Designing a minibinder against adenylate cyclase

Target, adenylate cyclase: MEIERKFLVNELPQNLDSYPKTRIKQWYITIKPAVRLRERDGVYTFTVKSKGHLVRQEFEMELTQEEFANLFTKVSTHAIDKIRYEISLDNGLTAELDVFLGKHKELNLVEVEFETEEAAHAFTPPAWFGEDVTQEAKYKNNNLALPL

Starting binder: SEAARKAEIEEAFDVAMAFLKRDYDEDEELSPAEARRELEATLDALEGVGRLLLGDAVDPLMAEFRRQQ

A model of the two together, with the target as the first chain:
Amino acid sequence: MEIERKFLVNELPQNLDSYPKTRIKQWYITIKPAVRLRERDGVYTFTVKSKGHLVRQEFEMELTQEEFANLFTKVSTHAIDKIRYEISLDNGLTAELDVFLGKHKELNLVEVEFETEEAAHAFTPPAWFGEDVTQEAKYKNNNLALPL
Amino acid sequence: SEAARKAEIEEAFDVAMAFLKRDYDEDEELSPAEARRELEATLDALEGVGRLLLGDAVDPLMAEFRRQQ
Repeated sequence: MEIERKFLVNELPQNLDSYPKTRIKQWYITIKPAVRLRERDGVYTFTVKSKGHLVRQEFEMELTQEEFANLFTKVSTHAIDKIRYEISLDNGLTAELDVFLGKHKELNLVEVEFETEEAAHAFTPPAWFGEDVTQEAKYKNNNLALPL
Repeated sequence: SEAARKAEIEEAFDVAMAFLKRDYDEDEELSPAEARRELEATLDALEGVGRLLLGDAVDPLMAEFRRQQ
């Protein structure tokens, strides 16, 4: 189970290079439901997510390189390519700031994952977070992978 | 081991198919007929993935899931 809120970004934080970052490339075998392959720093994963916005069921497992190559033949989308920064917030939370590359260049999204729905609802975003888009399907990665 | 990996993959598929079935059963925007069609398309896609990972062992896995529905 995954509980997360997603926001646009009013302004990128200063000193981004000081935060841990990773390059993420991901593809979809199906868009609805989200059946996803991801490469992140040499680690390959297979993920299936339920429908939903704030709360989603998910299954994820690491793939060997051979398993990834085999499954890649089923990919139906172009890559989503982004840099993810991990930015510590107050109260032990972490903001995952995604700076998109390629097709969605200039899109920035920030996500925060929560242990409970109560924590998610109580969260007050810092000023650099923009509009809460948790309920906006168009900002889900599986929809961003669509050709339009 | 290869056997352990295959068991892990089979369990993964059981979990994924179960919550996806629940998604379509609870979808208020789809008619029952539309939900069944979308679930079957989803299961067909997952079966294709399972065949790449499990070979022919995907067949009894899919048959058991469909029998329980």

All structures and outcomes described here were computed, and none was confirmed by experiment.

Design 1. The swap V49L in the binder's second helix made predicted affinity much lower than that of the starting design. V49 had nestled against the target's I29, F46 and L71, whereas with leucine the binder could not be placed reliably. Both side chains are hydrophobic, so the trouble may have been fitting a longer, differently branched one into a tight space.

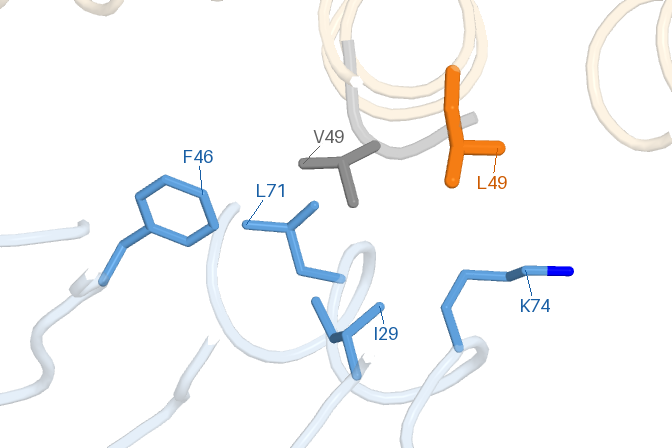
V49L beside target I29, F46, L71 and K74, with the old side chain gray, the new one orange and target residues blue. Only one of the repeated predictions is pictured each time, with dashes for its possible hydrogen bonds; the discussion ignores those that don't recur across predictions.

Design 2. With V15I in the first helix, predicted affinity was essentially unchanged. Valine had only grazed the target's F59, and isoleucine, a carbon larger, rested against the ring. The added contact brought no clear gain, so the starting design remained the best design so far.

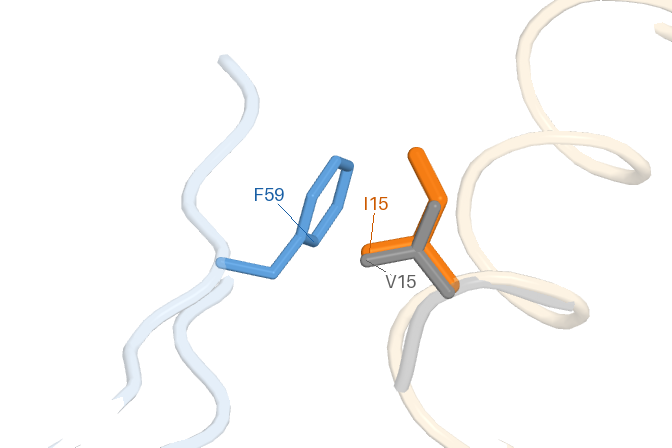
V15I next to target F59.

Design 3. D23I, near the end of the first helix, left predicted affinity about level and was not kept. The aspartate had touched target S50 and K51 and hydrogen-bonded to the K51 backbone, while isoleucine retained only S50. Elsewhere, binder Y24 gained target P33, and binder A16 traded target V48 for F59. The hydrogen bond seemed dispensable in this setting.

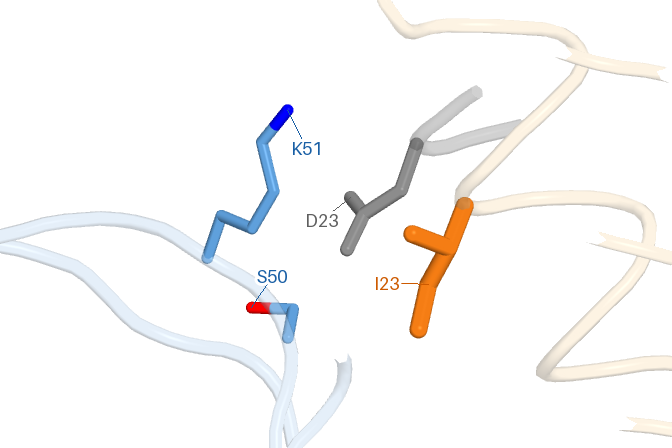
D23I with target S50 and K51.

Design 4. Predicted affinity was lower after A16N in the first helix. Alanine had sat against target V48, and asparagine reached F59 as well. Touching more of the target did not help, probably because a polar amide gives up water on burial and these hydrophobic side chains offered no hydrogen bond in return.

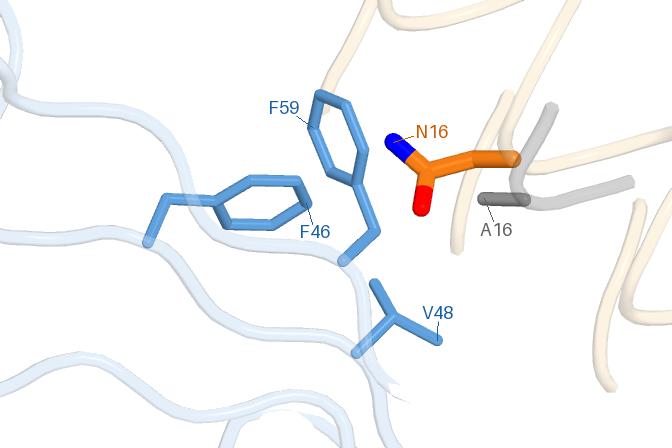
A16N among target F46, V48 and F59.

Design 5. A45V in the second helix gave higher predicted affinity. Alanine had scarcely reached target T30, whereas valine packed against it, plausibly filling a gap with its extra methyl groups. This became the best design so far, and V45 was carried forward.

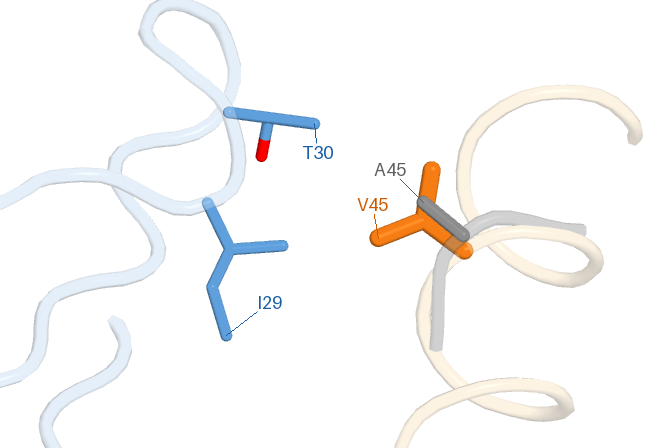
A45V near target I29 and T30.

Design 6. R5Q, early in the first helix, led to far lower predicted affinity. Arginine had formed a salt bridge with target E67 and a hydrogen bond to the backbone of target E62. The shorter, neutral glutamine held no lasting contact. Binder F19, V49 and L53 also lost target F59, I29 and L71, respectively, although L53 gained M61. The arginine appeared to be an anchor that helped seat both helices.

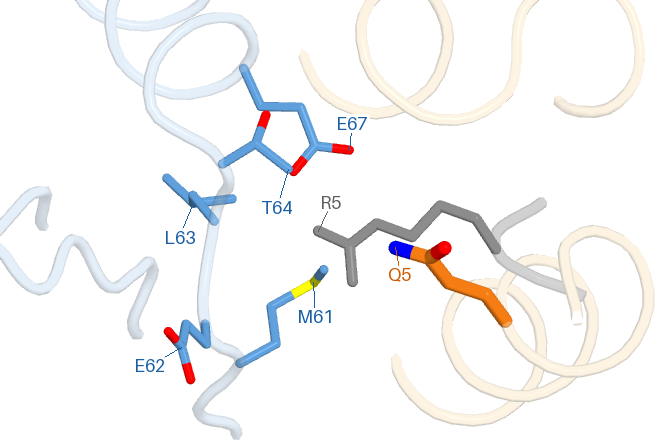
R5Q with target M61, E62, L63, T64 and E67.

Design 7. Swapping in tryptophan midway along the first helix, L20W, resulted in lower predicted affinity. Leucine had lain against target P33 and V48. Tryptophan kept these, added V35 and hydrogen-bonded to the K49 backbone, but binder F19 lost target F59. The bulky ring may have disturbed its neighbor, though the contacts alone did not settle the cause.

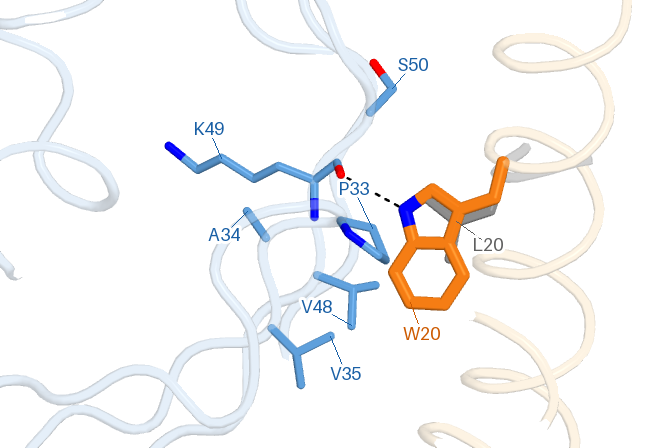
L20W beside target P33, A34, V35, V48, K49 and S50.

Design 8. Predicted affinity was higher with V45H. Valine had touched target T30, while histidine packed against target I29 and K74 and hydrogen-bonded to their backbones. The first helix's contacts shifted too: E8 gained target M61, E11 gained F59 and A12 gained F46, while F19 lost E58 and F59, and L20 lost V48. The ring's greater reach probably suited this site, and H45 entered the best design so far.

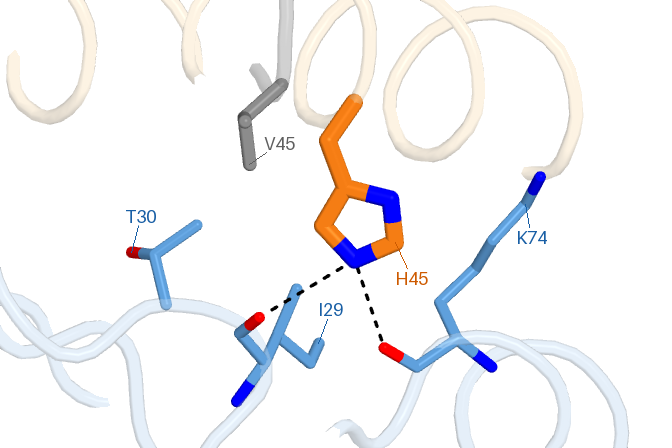
V45H with target I29, T30 and K74.

Design 9. D23E in the first helix and G50F in the second together gave higher predicted affinity. Glutamate preserved the packing that aspartate by then had with target K32, P33 and K51, but not its hydrogen bond to the K51 backbone. F50 met target F46, where glycine had made no stable contact, and binder A12 left that ring. Binder R22 gained a hydrogen bond to target S50, and binder E26 a salt bridge with K51. Aromatic packing and a longer acid near the lysines could both have helped, so neither swap could claim the gain alone. Both were carried forward.

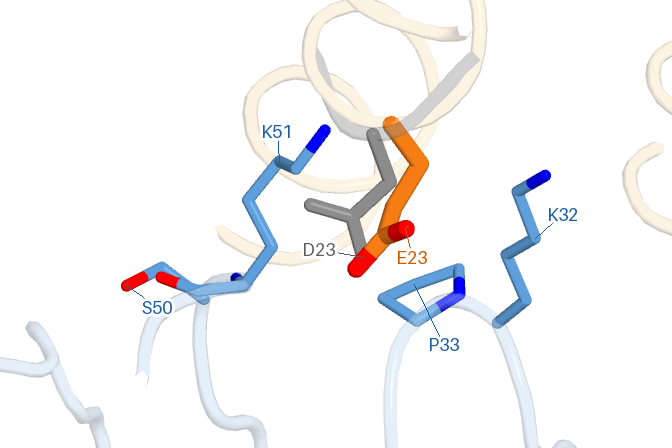
D23E among target K32, P33, S50 and K51.

Design 10. Y24D, at the end of the first helix, made predicted affinity much lower. Aspartate still touched target K32, as tyrosine had, but the binder sat differently on the target. An acid beside a lysine might look favorable, yet this one also joined binder E23, E26 and D27. Crowded negative charge or aspartate's poor helix propensity may have been responsible.

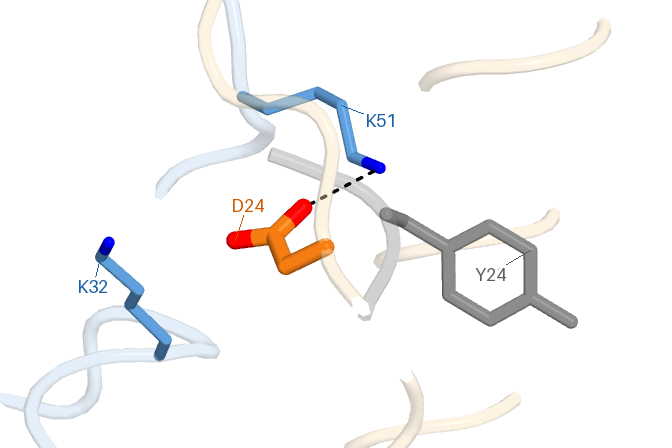
Y24D near target K32 and K51, with the earlier binder superimposed on the new model.

Design 11. H45F made no appreciable difference to predicted affinity. Phenylalanine kept the packing against target I29 and K74 and added T30, but could not form histidine's hydrogen bonds. Binder R22 also lost its bond to target S50, and binder T42 left T30. The tie suggested that a space-filling ring mattered more here than hydrogen bonding. H45 stayed.

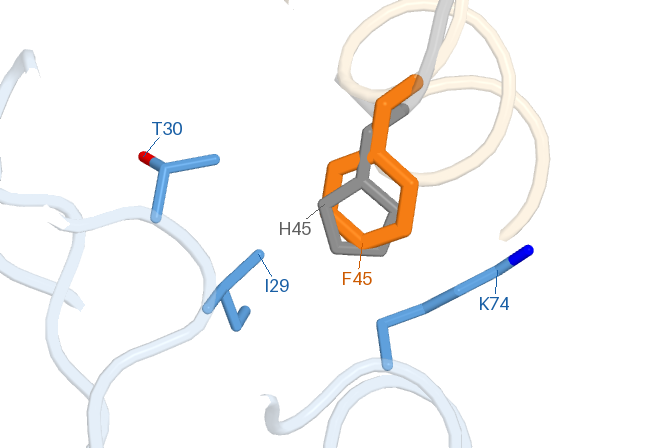
H45F with target I29, T30 and K74.

Design 12. The paired swaps E8D and E23D, both in the first helix, gave far lower predicted affinity. E8 had lain against target M61, and E23 against K32, P33 and K51. Neither aspartate held a contact, and the binder changed orientation. Each swap preserved charge while shortening the side chain, which pointed to reach or helix stability, but this design could not separate their effects.

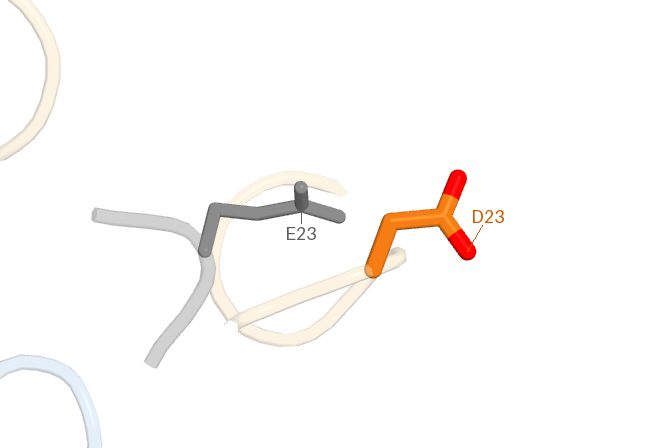
E23D, with the earlier binder superimposed on the new model and no target residue near enough to draw.

Design 13. Predicted affinity held roughly steady with Y24M, which was not adopted. Methionine only brushed target K32, where tyrosine had packed, and binder E26 lost its salt bridge with target K51. Since methionine was tolerated and aspartate was not, the position seemed to need a sizeable, uncharged side chain, though not necessarily a ring.

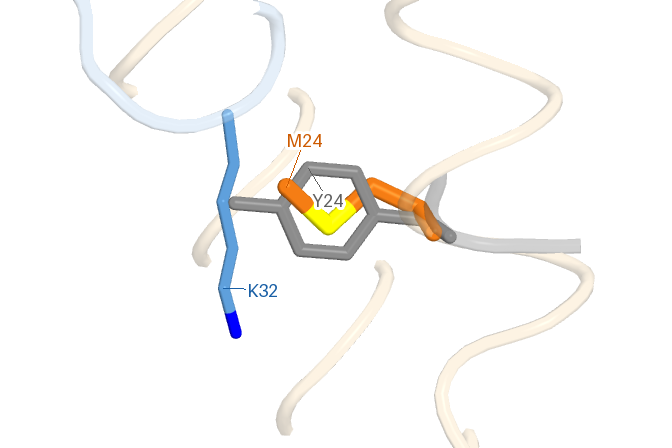
Y24M next to target K32.

Design 14. After the charge reversal E23K, predicted affinity was much lower. The glutamate's contacts with target K32, P33 and K51 disappeared, and the binder settled in another arrangement. Repulsion between the new lysine and the target's lysines was a likely contributor.

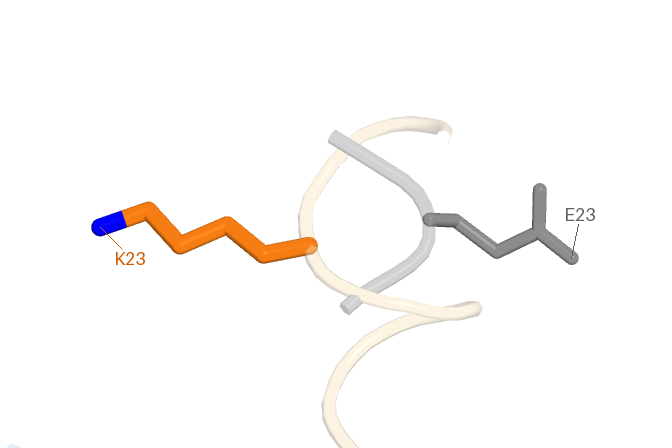
E23K, with the earlier binder overlaid on the new model and no target residue within drawing range.

Design 15. Combining E23D with H45V also produced far lower predicted affinity. Position 23 lost target K32, P33 and K51, position 45 lost its packing and hydrogen bonds with target I29 and K74, and the binding mode changed. Aspartate and valine had coexisted in design 5, which differed only in having glycine at 50. Their effect therefore seemed to depend on the rest of the binder.

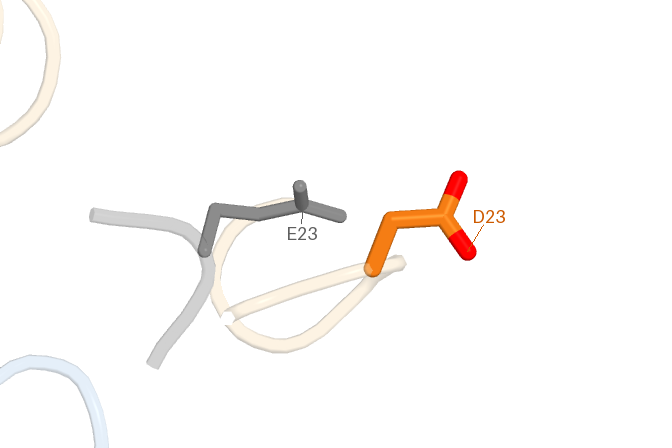
E23D, with the earlier binder laid over the new model and no target residue close enough to show.

Design 16. D27M, in the loop between the binder's helices, had little effect on predicted affinity. Aspartate's salt bridge with target K32 gave way to a glancing contact, and binder Y24 lost K32 as well. Salt bridges at the edge of an interface compete with water and often contribute little, which may have applied here. D27 was retained.

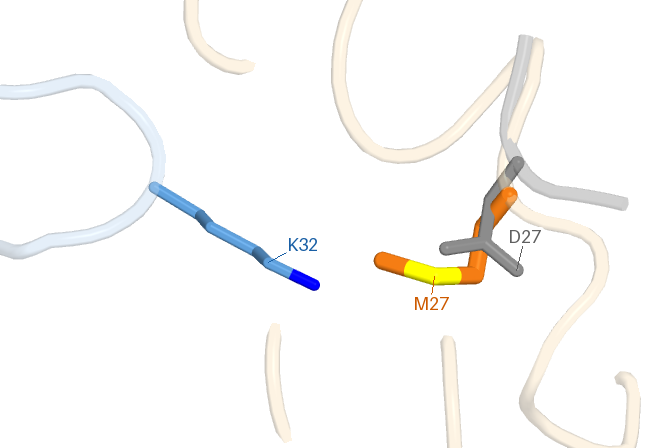
D27M beside target K32.

Design 17. With E11R in the first helix, predicted affinity was about the same. Both residues lay against target F59 despite their opposite charges. The contact probably relied on the hydrocarbon stretch that each side chain provides, and the best design so far kept E11.

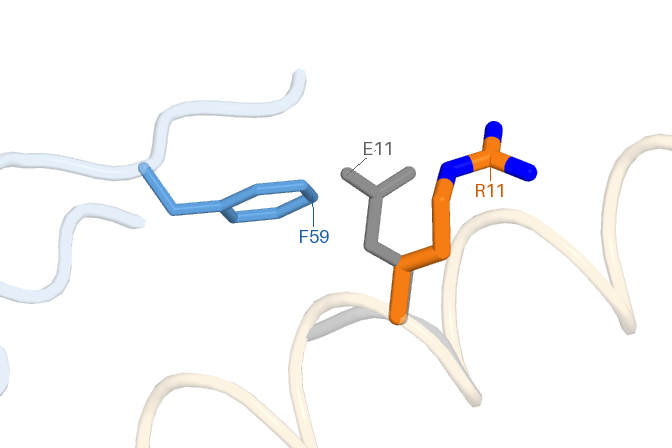
E11R next to target F59.

Design 18. E23D on its own made predicted affinity much lower. The shorter acid lost target K32, P33 and K51, and the binder again shifted position. This swap was thus enough to account for the declines in designs 12 and 15, leaving the effects of their other swaps uncertain. Aspartate had held its contacts in design 8, with glycine at 50, so F50 may have seated the binder in a way that required glutamate's extra length.

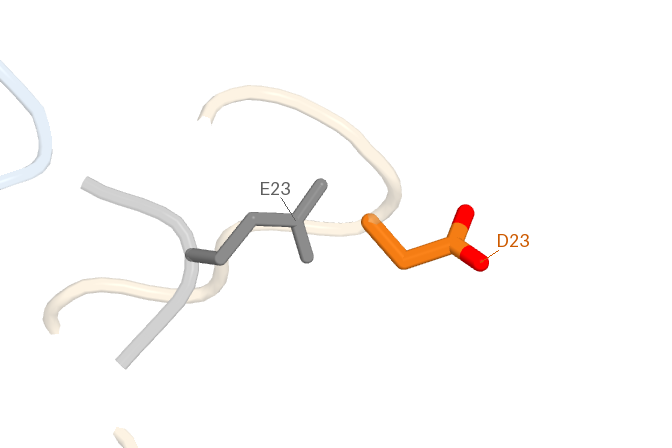
E23D, with the earlier binder aligned to the new model and no target residue near enough to appear.

Design 19. A12Y in the first helix and L46F in the second together yielded far lower predicted affinity. Tyrosine kept alanine's contacts with target F59 and M61, while position 46 moved from target T30 to V35 and V48. Binder E8 and I9 lost target M61 and binder E11 lost F59, although new contacts formed elsewhere, including a salt bridge from binder D27 to target K51. The added bulk may have wedged the first helix outward, but neither swap was tested alone.

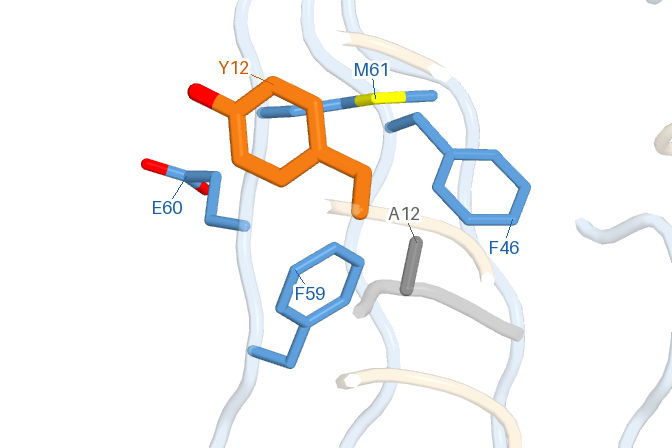
A12Y among target F46, F59, E60 and M61.

The best design overall was design 9, which differed from the start by D23E, A45H and G50F. Its predicted affinity was much higher than the starting binder's, and its interface was modelled with confidence.

Final binder: SEAARKAEIEEAFDVAMAFLKREYDEDEELSPAEARRELEATLDHLEGVFRLLLGDAVDPLMAEFRRQQ

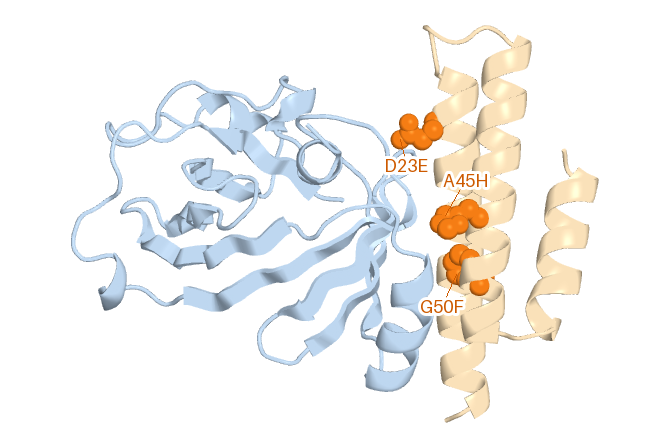
The final complex, with the target pale blue, the binder pale orange and side chains that differ from the start shown as orange spheres.

Against this target, the predictions favored a closely fitted hydrophobic center with charged residues at either end. In the binder's first helix, I9, A12, V15, A16, F19 and L20 covered the surface formed by target P33, V48, F59 and M61. In the second, V49, F50, L52 and L53 met target I29, F46, L71 and K74. Position 45 did best with a ring, histidine or phenylalanine, against target I29 and K74.

At one end, the predictions favored arginine at binder position 5, facing target E67 and the E62 backbone. At the other, alongside F50, they favored glutamate at 23 near target K32 and K51, with tyrosine or methionine at 24. Binder positions 11, 15 and 27 tolerated the swaps tried.

The predictions argued against glutamine at 5, a polar amide at 16, aspartate at 24, and lysine or aspartate at 23 with F50 present. They also disfavored extra bulk at 20 or 49, or at 12 and 46 together. Larger side chains seemed to help where they reached unfilled space, and additional contacts alone did not ensure higher predicted affinity.